Researcher: The target is a helix-turn-helix domain-containing protein from Clostridium, possibly just one domain of it. The site covers a helical face and loops near both ends of the chain.

Target sequence: MALTFTKRKEEIYNFIVEYRDEYGFPPSVREIGDKVNIKSTSTVHQHLHSLERLGYIKIFKAVPRGIQVLERPKDK

Starting nanobody, numbered sequentially: QVQLVESGGGLVQAEGSLRLSCLVSGDFGEAYILGWYRQAPGKQREFVARIFSTGRTSYADSVRGRFTISKDNSKKTLYLQMGSLQPEDTAVYYCRLISSRSYWGQGTQVTVSS

This is the structural model for those sequences.
Amino acid sequence: MALTFTKRKEEIYNFIVEYRDEYGFPPSVREIGDKVNIKSTSTVHQHLHSLERLGYIKIFKAVPRGIQVLERPKDK
Amino acid sequence: QVQLVESGGGLVQAEGSLRLSCLVSGDFGEAYILGWYRQAPGKQREFVARIFSTGRTSYADSVRGRFTISKDNSKKTLYLQMGSLQPEDTAVYYCRLISSRSYWGQGTQVTVSS
């Protein structure tokens, strides 16, 4: 996978932040797909894993809505 | 090689205002997020405000309504307008660019006296 911060990844990041700020917890993968018009959950997962590899989120696999935005200087 | 240089920090009395600037140089693409973070002595660095490449903004609850983030694309400059400043806002303020890499400035000190 290319480790590029694309407009699509920015869009997903924005939605994660806005959703969490509104509801107090992060969105589901399905809700992300609906928001950014990506029908394939595997494609949404690919973008999320790219954001994790870039250092901008942490994914907790066995946790519903298991997405945490990383805000500290060790992000890379 | 992206570089971020903050300026505009200083000493200000409570209820005062201050405007921070962050000059962004280098190539970082069309998708990006610019933001301000702060770190008070003995505390962890915390999020203050961010602005997306589209112009959408987001604020920490502690500053919503008092601070305004903005950018000037032609000057490649990020701003933070800080109003109704309180001693609790005292911190080093850092500019951040999120792109294919995360970049941080060296920080500018803001001190709010009572």

Modeller: Structures and effects on binding are all computed here, not measured.

Researcher: What do E30R and F52L do to the nanobody?

Modeller: The modelled interface deteriorates sharply, leaving no reliable placement. Glu30 in CDR1 only grazes the target, but Phe52 in CDR2 lies against the target's Glu10, Tyr13 and Asn14. Leucine may cover that helix less well, though paired mutations obscure the cause.

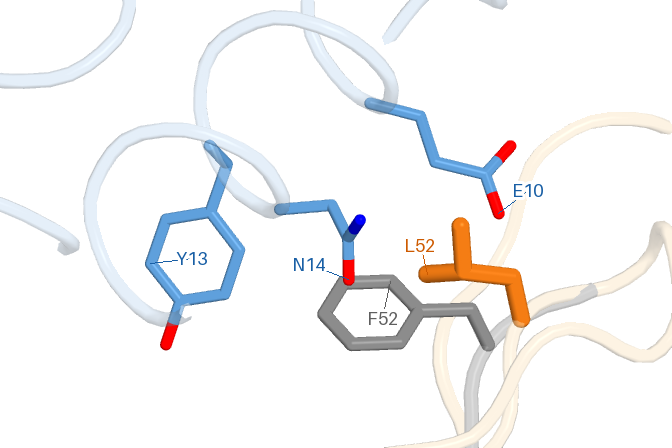
F52L beside target Glu10, Tyr13 and Asn14, with the old side chain gray, the new orange and the target blue. Here and below, any dashes link polar atoms that lie close in one sampled model; the description keeps to bonds found in a majority of the models.

Researcher: And E30I with S100L?

Modeller: They are expected to reduce affinity greatly, and the binding mode becomes uncertain. Ser100 in CDR3 hydrogen-bonds to the backbone of target Phe5, which leucine's side chain cannot do.

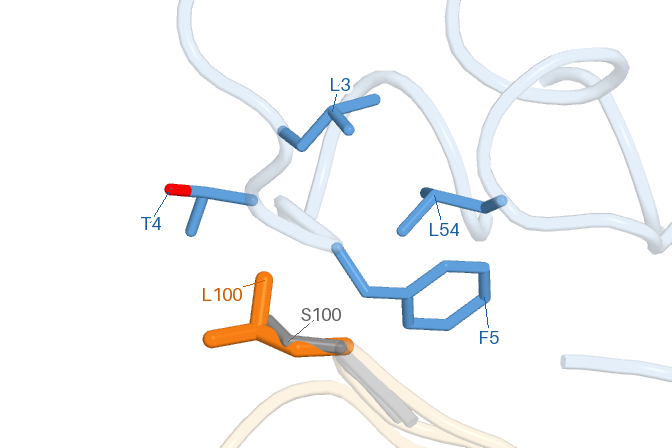
S100L, overlaid on the earlier pose, near target Thr4 and Phe5.

Researcher: How about S53Y and S100Y?

Modeller: This mutant is far less likely to bind, by the model. No dependable complex emerges. Ser53 in CDR2 bonds to target Glu10 through backbone and side chain, and rings may be too bulky for either serine's place.

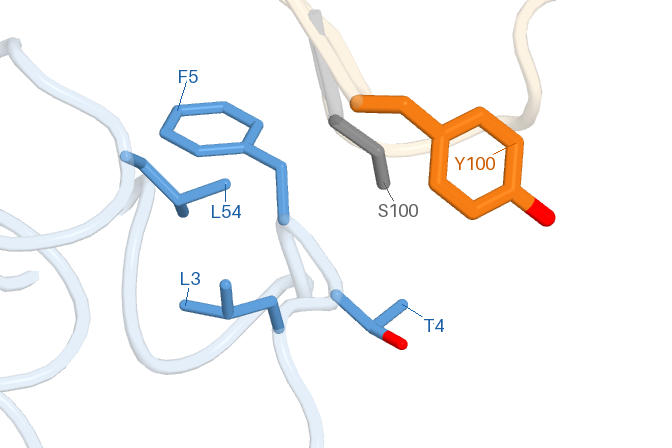
S100Y, overlaid on the earlier pose, near target Leu3 and Phe5.

Researcher: What about F52R with S100A?

Modeller: The pair is predicted to impair binding severely, with no trustworthy arrangement. Arginine might suit the target's nearby acids, but it replaces Phe52's flat ring with a flexible chain, while alanine removes Ser100's hydroxyl.

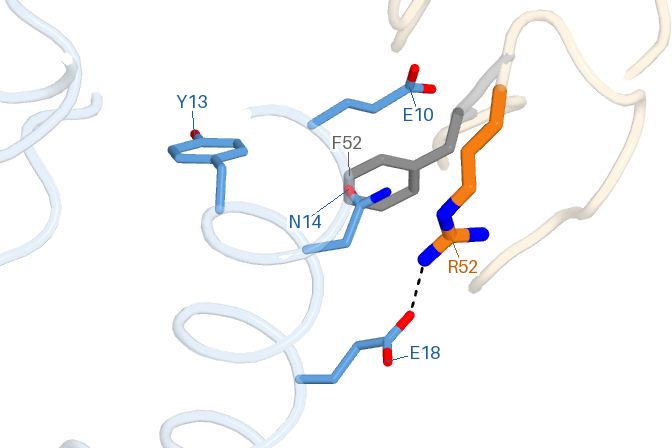
F52R near target Glu10, Tyr13, Asn14 and Glu18.

Researcher: S53D and I98T?

Modeller: The modelled interface deteriorates badly and cannot be placed with confidence. Aspartate could repel target Glu10. In CDR3, Ile98 nestles against target Phe5 and Tyr56, and threonine offers those rings less hydrophobic surface.

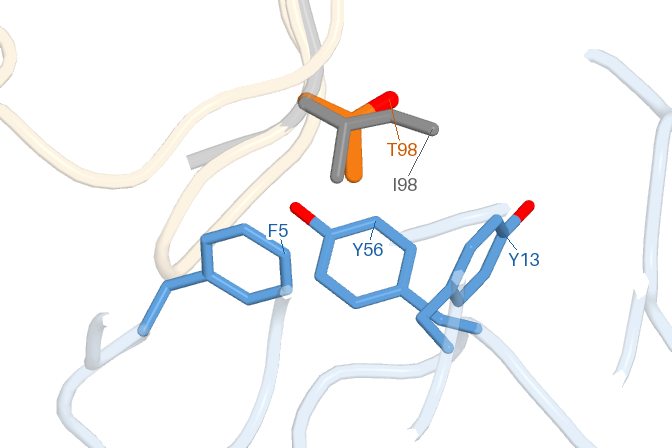
I98T, overlaid on the earlier pose, near target Phe5, Tyr13 and Tyr56.

Researcher: What happens with S53V and S99A?

Modeller: Binding is much less likely, by the model, and the geometry is unresolved. Valine lacks Ser53's hydroxyl for target Glu10. Ser99 in CDR3 reaches target Tyr56 through its backbone, which alanine retains, so the contacts suggest no obvious cost there.

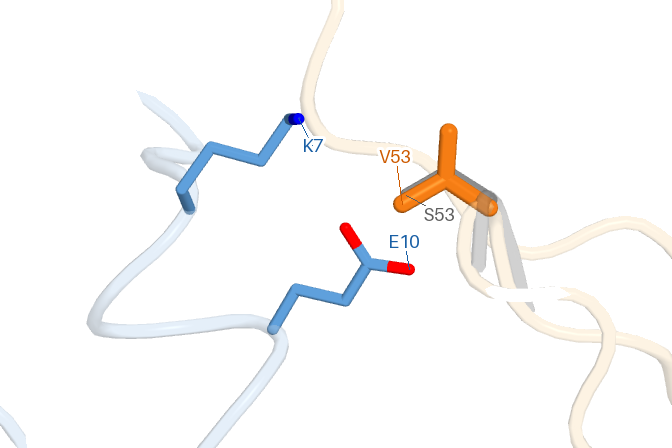
S53V, overlaid on the earlier pose, near target Lys7 and Glu10.

Researcher: And S53E with S99D?

Modeller: These are expected to reduce affinity steeply, with no credible docking. Glutamate at 53 would face the target's Glu10, plausibly trading a hydrogen bond for repulsion. Asp99's share is unclear.

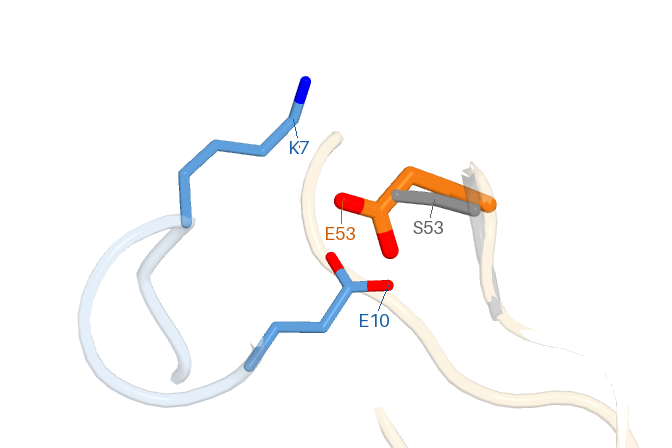
S53E, overlaid on the earlier pose, near target Lys7 and Glu10.

Researcher: How does F52L fare with R56Y?

Modeller: The mutant is predicted to impair binding heavily, and its orientation is uncertain. Besides losing Phe52's ring, CDR2 gives up the charge behind Arg56's salt bridge to target Glu18.

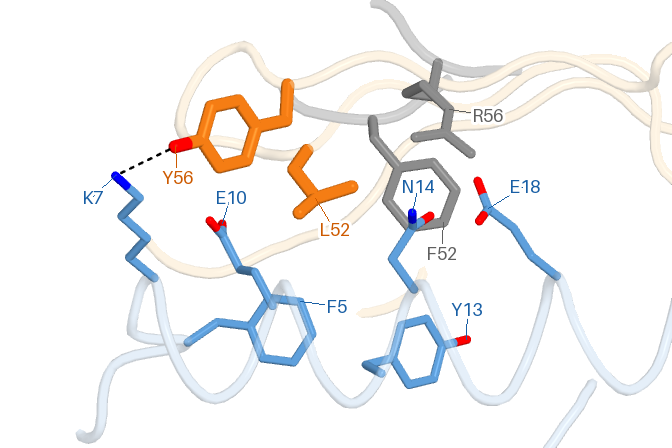
F52L and R56Y near target Glu10, Tyr13, Asn14 and Glu18.

Researcher: A31Y and S99V?

Modeller: The modelled interface deteriorates drastically, with no convincing fit. Ala31 in CDR1 tucks against target Phe5, Thr6 and Lys7, where tyrosine may lack room. Branched valine could also disturb Ser99's backbone bond.

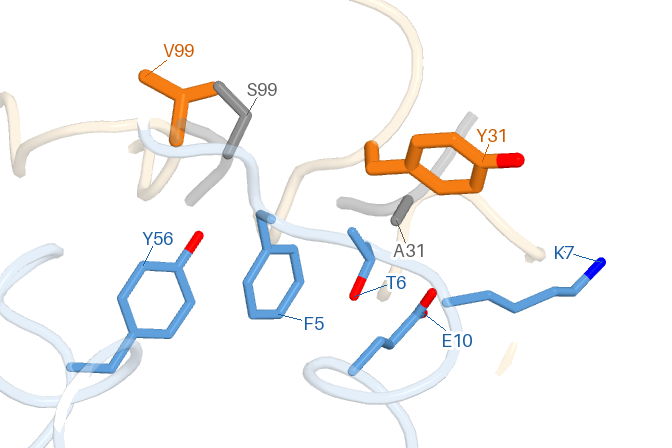
A31Y and S99V near target Phe5, Thr6, Lys7 and Tyr56.

Researcher: What about S58N and S102T?

Modeller: They are expected to enhance affinity. In CDR2, Ser58 scarcely reaches the target, whereas the longer Asn58 rests against its Val17 and hydrogen-bonds to its Asp21. Thr102 in CDR3 keeps serine's backbone bond and packing with target Tyr56. The new contacts point to Asn58, though neither mutation is tested alone. Both carry forward in the current lead.

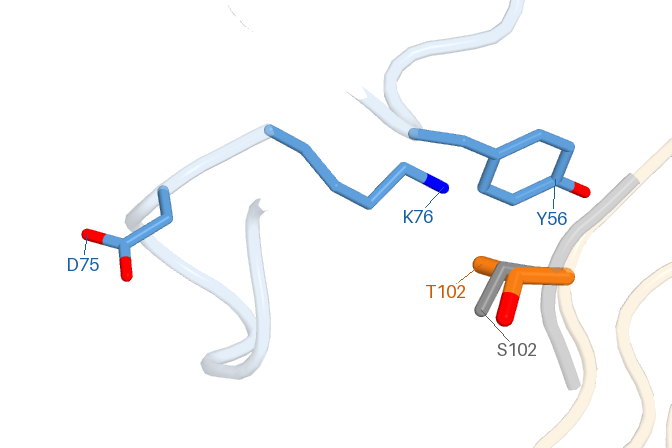
S102T near target Tyr56, Asp75 and Lys76.

Researcher: On that lead, what do F52K and S99G do?

Modeller: They make it far less likely to bind, by the model, and no clear pose remains. Lysine cannot match Phe52's broad face against the target helix, and glycine may loosen CDR3 beside target Tyr56.

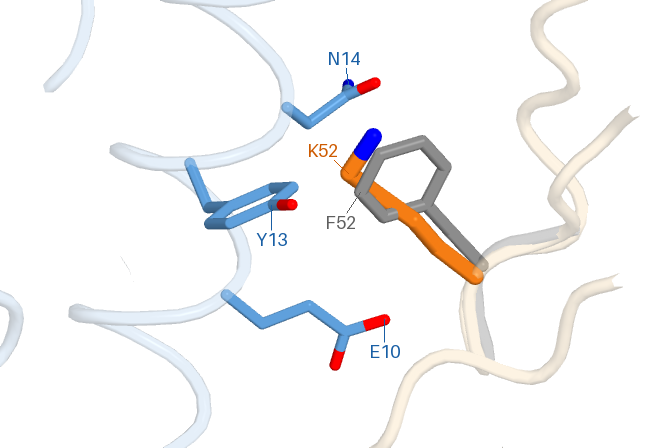
F52K, overlaid on the earlier pose, near target Glu10, Tyr13 and Asn14.

Researcher: And A31D with T102S?

Modeller: This pair is predicted to impair binding greatly, leaving the placement doubtful. Serine at 102 already fits the starting complex, so I suspect Asp31, which brings charge into a snug spot by target Phe5, near Glu10.

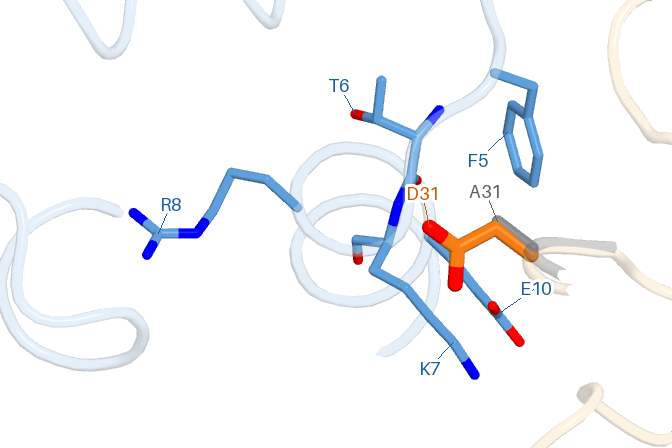
A31D, overlaid on the earlier pose, near target Phe5, Lys7 and Glu10.

Researcher: How about R56K and I98Y?

Modeller: The modelled interface improves. Where Ile98 meets target Phe5 and Tyr56, Tyr98 meets Tyr13 and Tyr56. The nanobody's Lys56 only brushes target Asn14 and Glu18, losing arginine's salt bridge. Aromatic packing may outweigh that loss, but the effects aren't separated. Both mutations join the current lead.

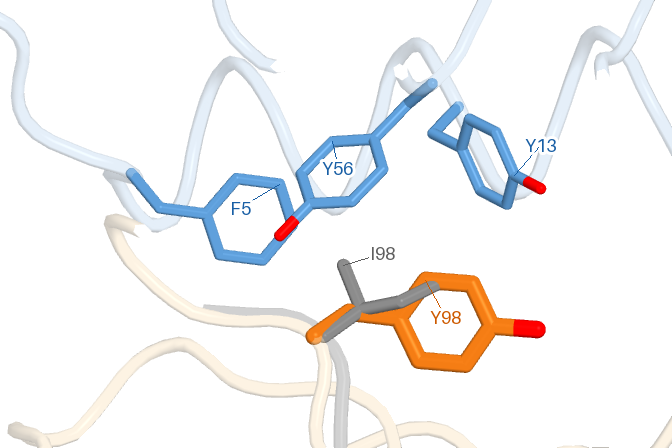
I98Y near target Phe5, Tyr13 and Tyr56.

Researcher: What follows from Y98R and S100A?

Modeller: They are expected to reduce affinity substantially. Arg98 hydrogen-bonds to the backbone of target Leu54 and Gly55 and still touches Tyr56, but leaves Tyr13. Ala100 loses the bond to target Phe5. Elsewhere, the nanobody's Tyr32 lets go of target Glu10, and its Tyr37 of Glu71, suggesting a wider shift that the new bonds don't repay.

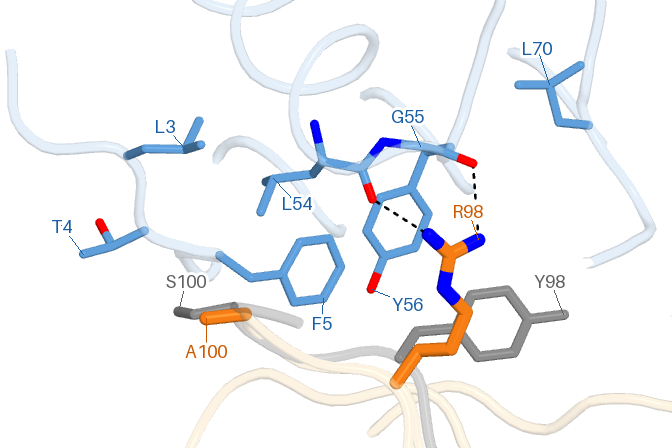
Y98R and S100A near target Phe5, Leu54, Gly55 and Tyr56.

Researcher: S53G and T54P?

Modeller: The modelled interface deteriorates markedly, with no dependable geometry. In the current lead, Ser53 bonds to target Lys7 as well as Glu10, and glycine has no hydroxyl to offer. The nanobody's Thr54 hardly meets the target, but proline could reshape CDR2.

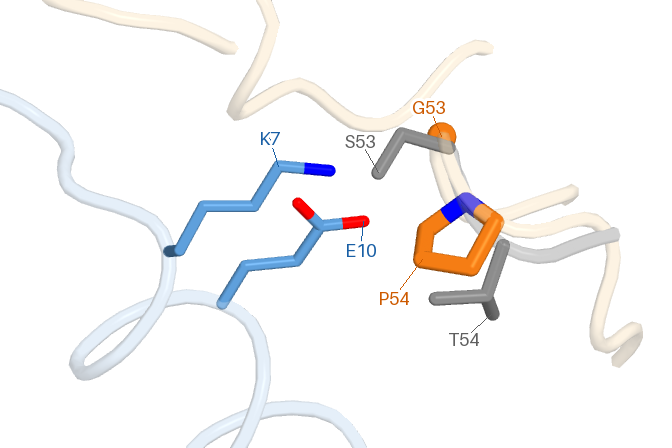
S53G and T54P, overlaid on the earlier pose, near target Lys7 and Glu10.

Researcher: And F52I with Y98F?

Modeller: That mutant is much less likely to bind, by the model, and has no settled position. Phe52 now spans target Glu10, Tyr13, Asn14 and Val17, a patch isoleucine may fill poorly. Phe98 keeps the ring but drops the hydroxyl, with unknown effect.

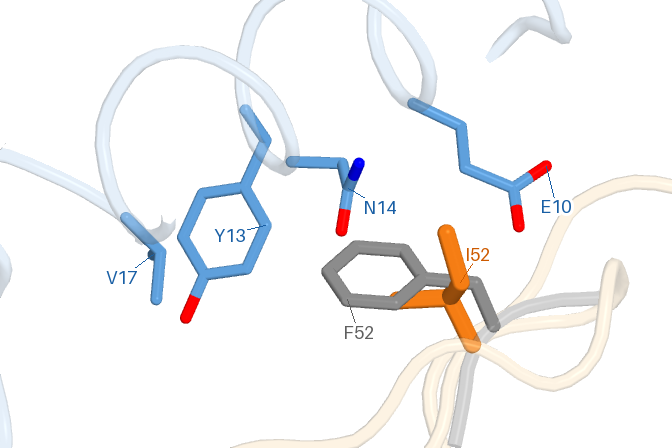
F52I near target Glu10, Tyr13, Asn14 and Val17.

Researcher: Which design is best overall?

Modeller: The one carrying R56K, S58N, I98Y and S102T. It is predicted to improve binding greatly over the start, with a confidently modelled interface.

Its sequence: QVQLVESGGGLVQAEGSLRLSCLVSGDFGEAYILGWYRQAPGKQREFVARIFSTGKTNYADSVRGRFTISKDNSKKTLYLQMGSLQPEDTAVYYCRLYSSRTYWGQGTQVTVSS

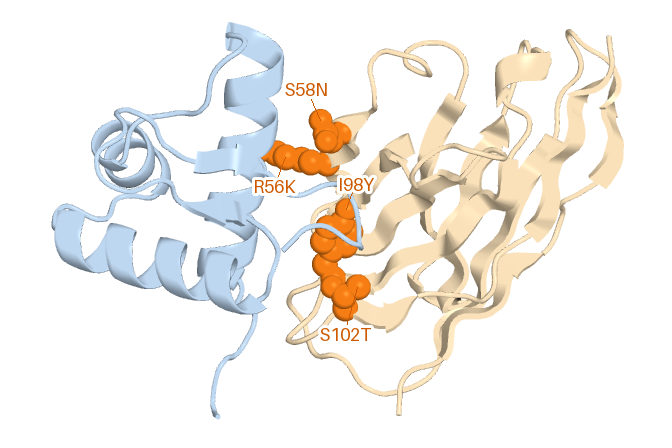
The final complex, with the target pale blue, the nanobody pale orange and side chains differing from the start as orange spheres.

Researcher: So what does this target want from a binder?

Modeller: Along its helix, the predictions favor aromatic Phe52 against Tyr13 and its neighbors, Ser53's small hydroxyl at Lys7 and Glu10, and Asn58's amide at Asp21. Near the target's Phe5, they favor compact Ala31, hydrophobic Ile33 and hydrogen-bonding Ser100. The target's Tyr56 is met by the ring of Tyr98 and by hydrogen bonds from Ser99 and Thr102.

The nanobody's framework contributes too, though it is never varied. Tyr37 and Phe47, with Arg50 from CDR2, hold target Glu71, Gln44 bonds to Arg72, and Arg45 and Trp104 lie against Pro73.

The predictions argue against losing the ring at nanobody position 52, replacing the serines at 53, 99 or 100, adding bulk or charge at 31, and placing acids near target Glu10. Since every mutation comes paired, each of these preferences is an inference.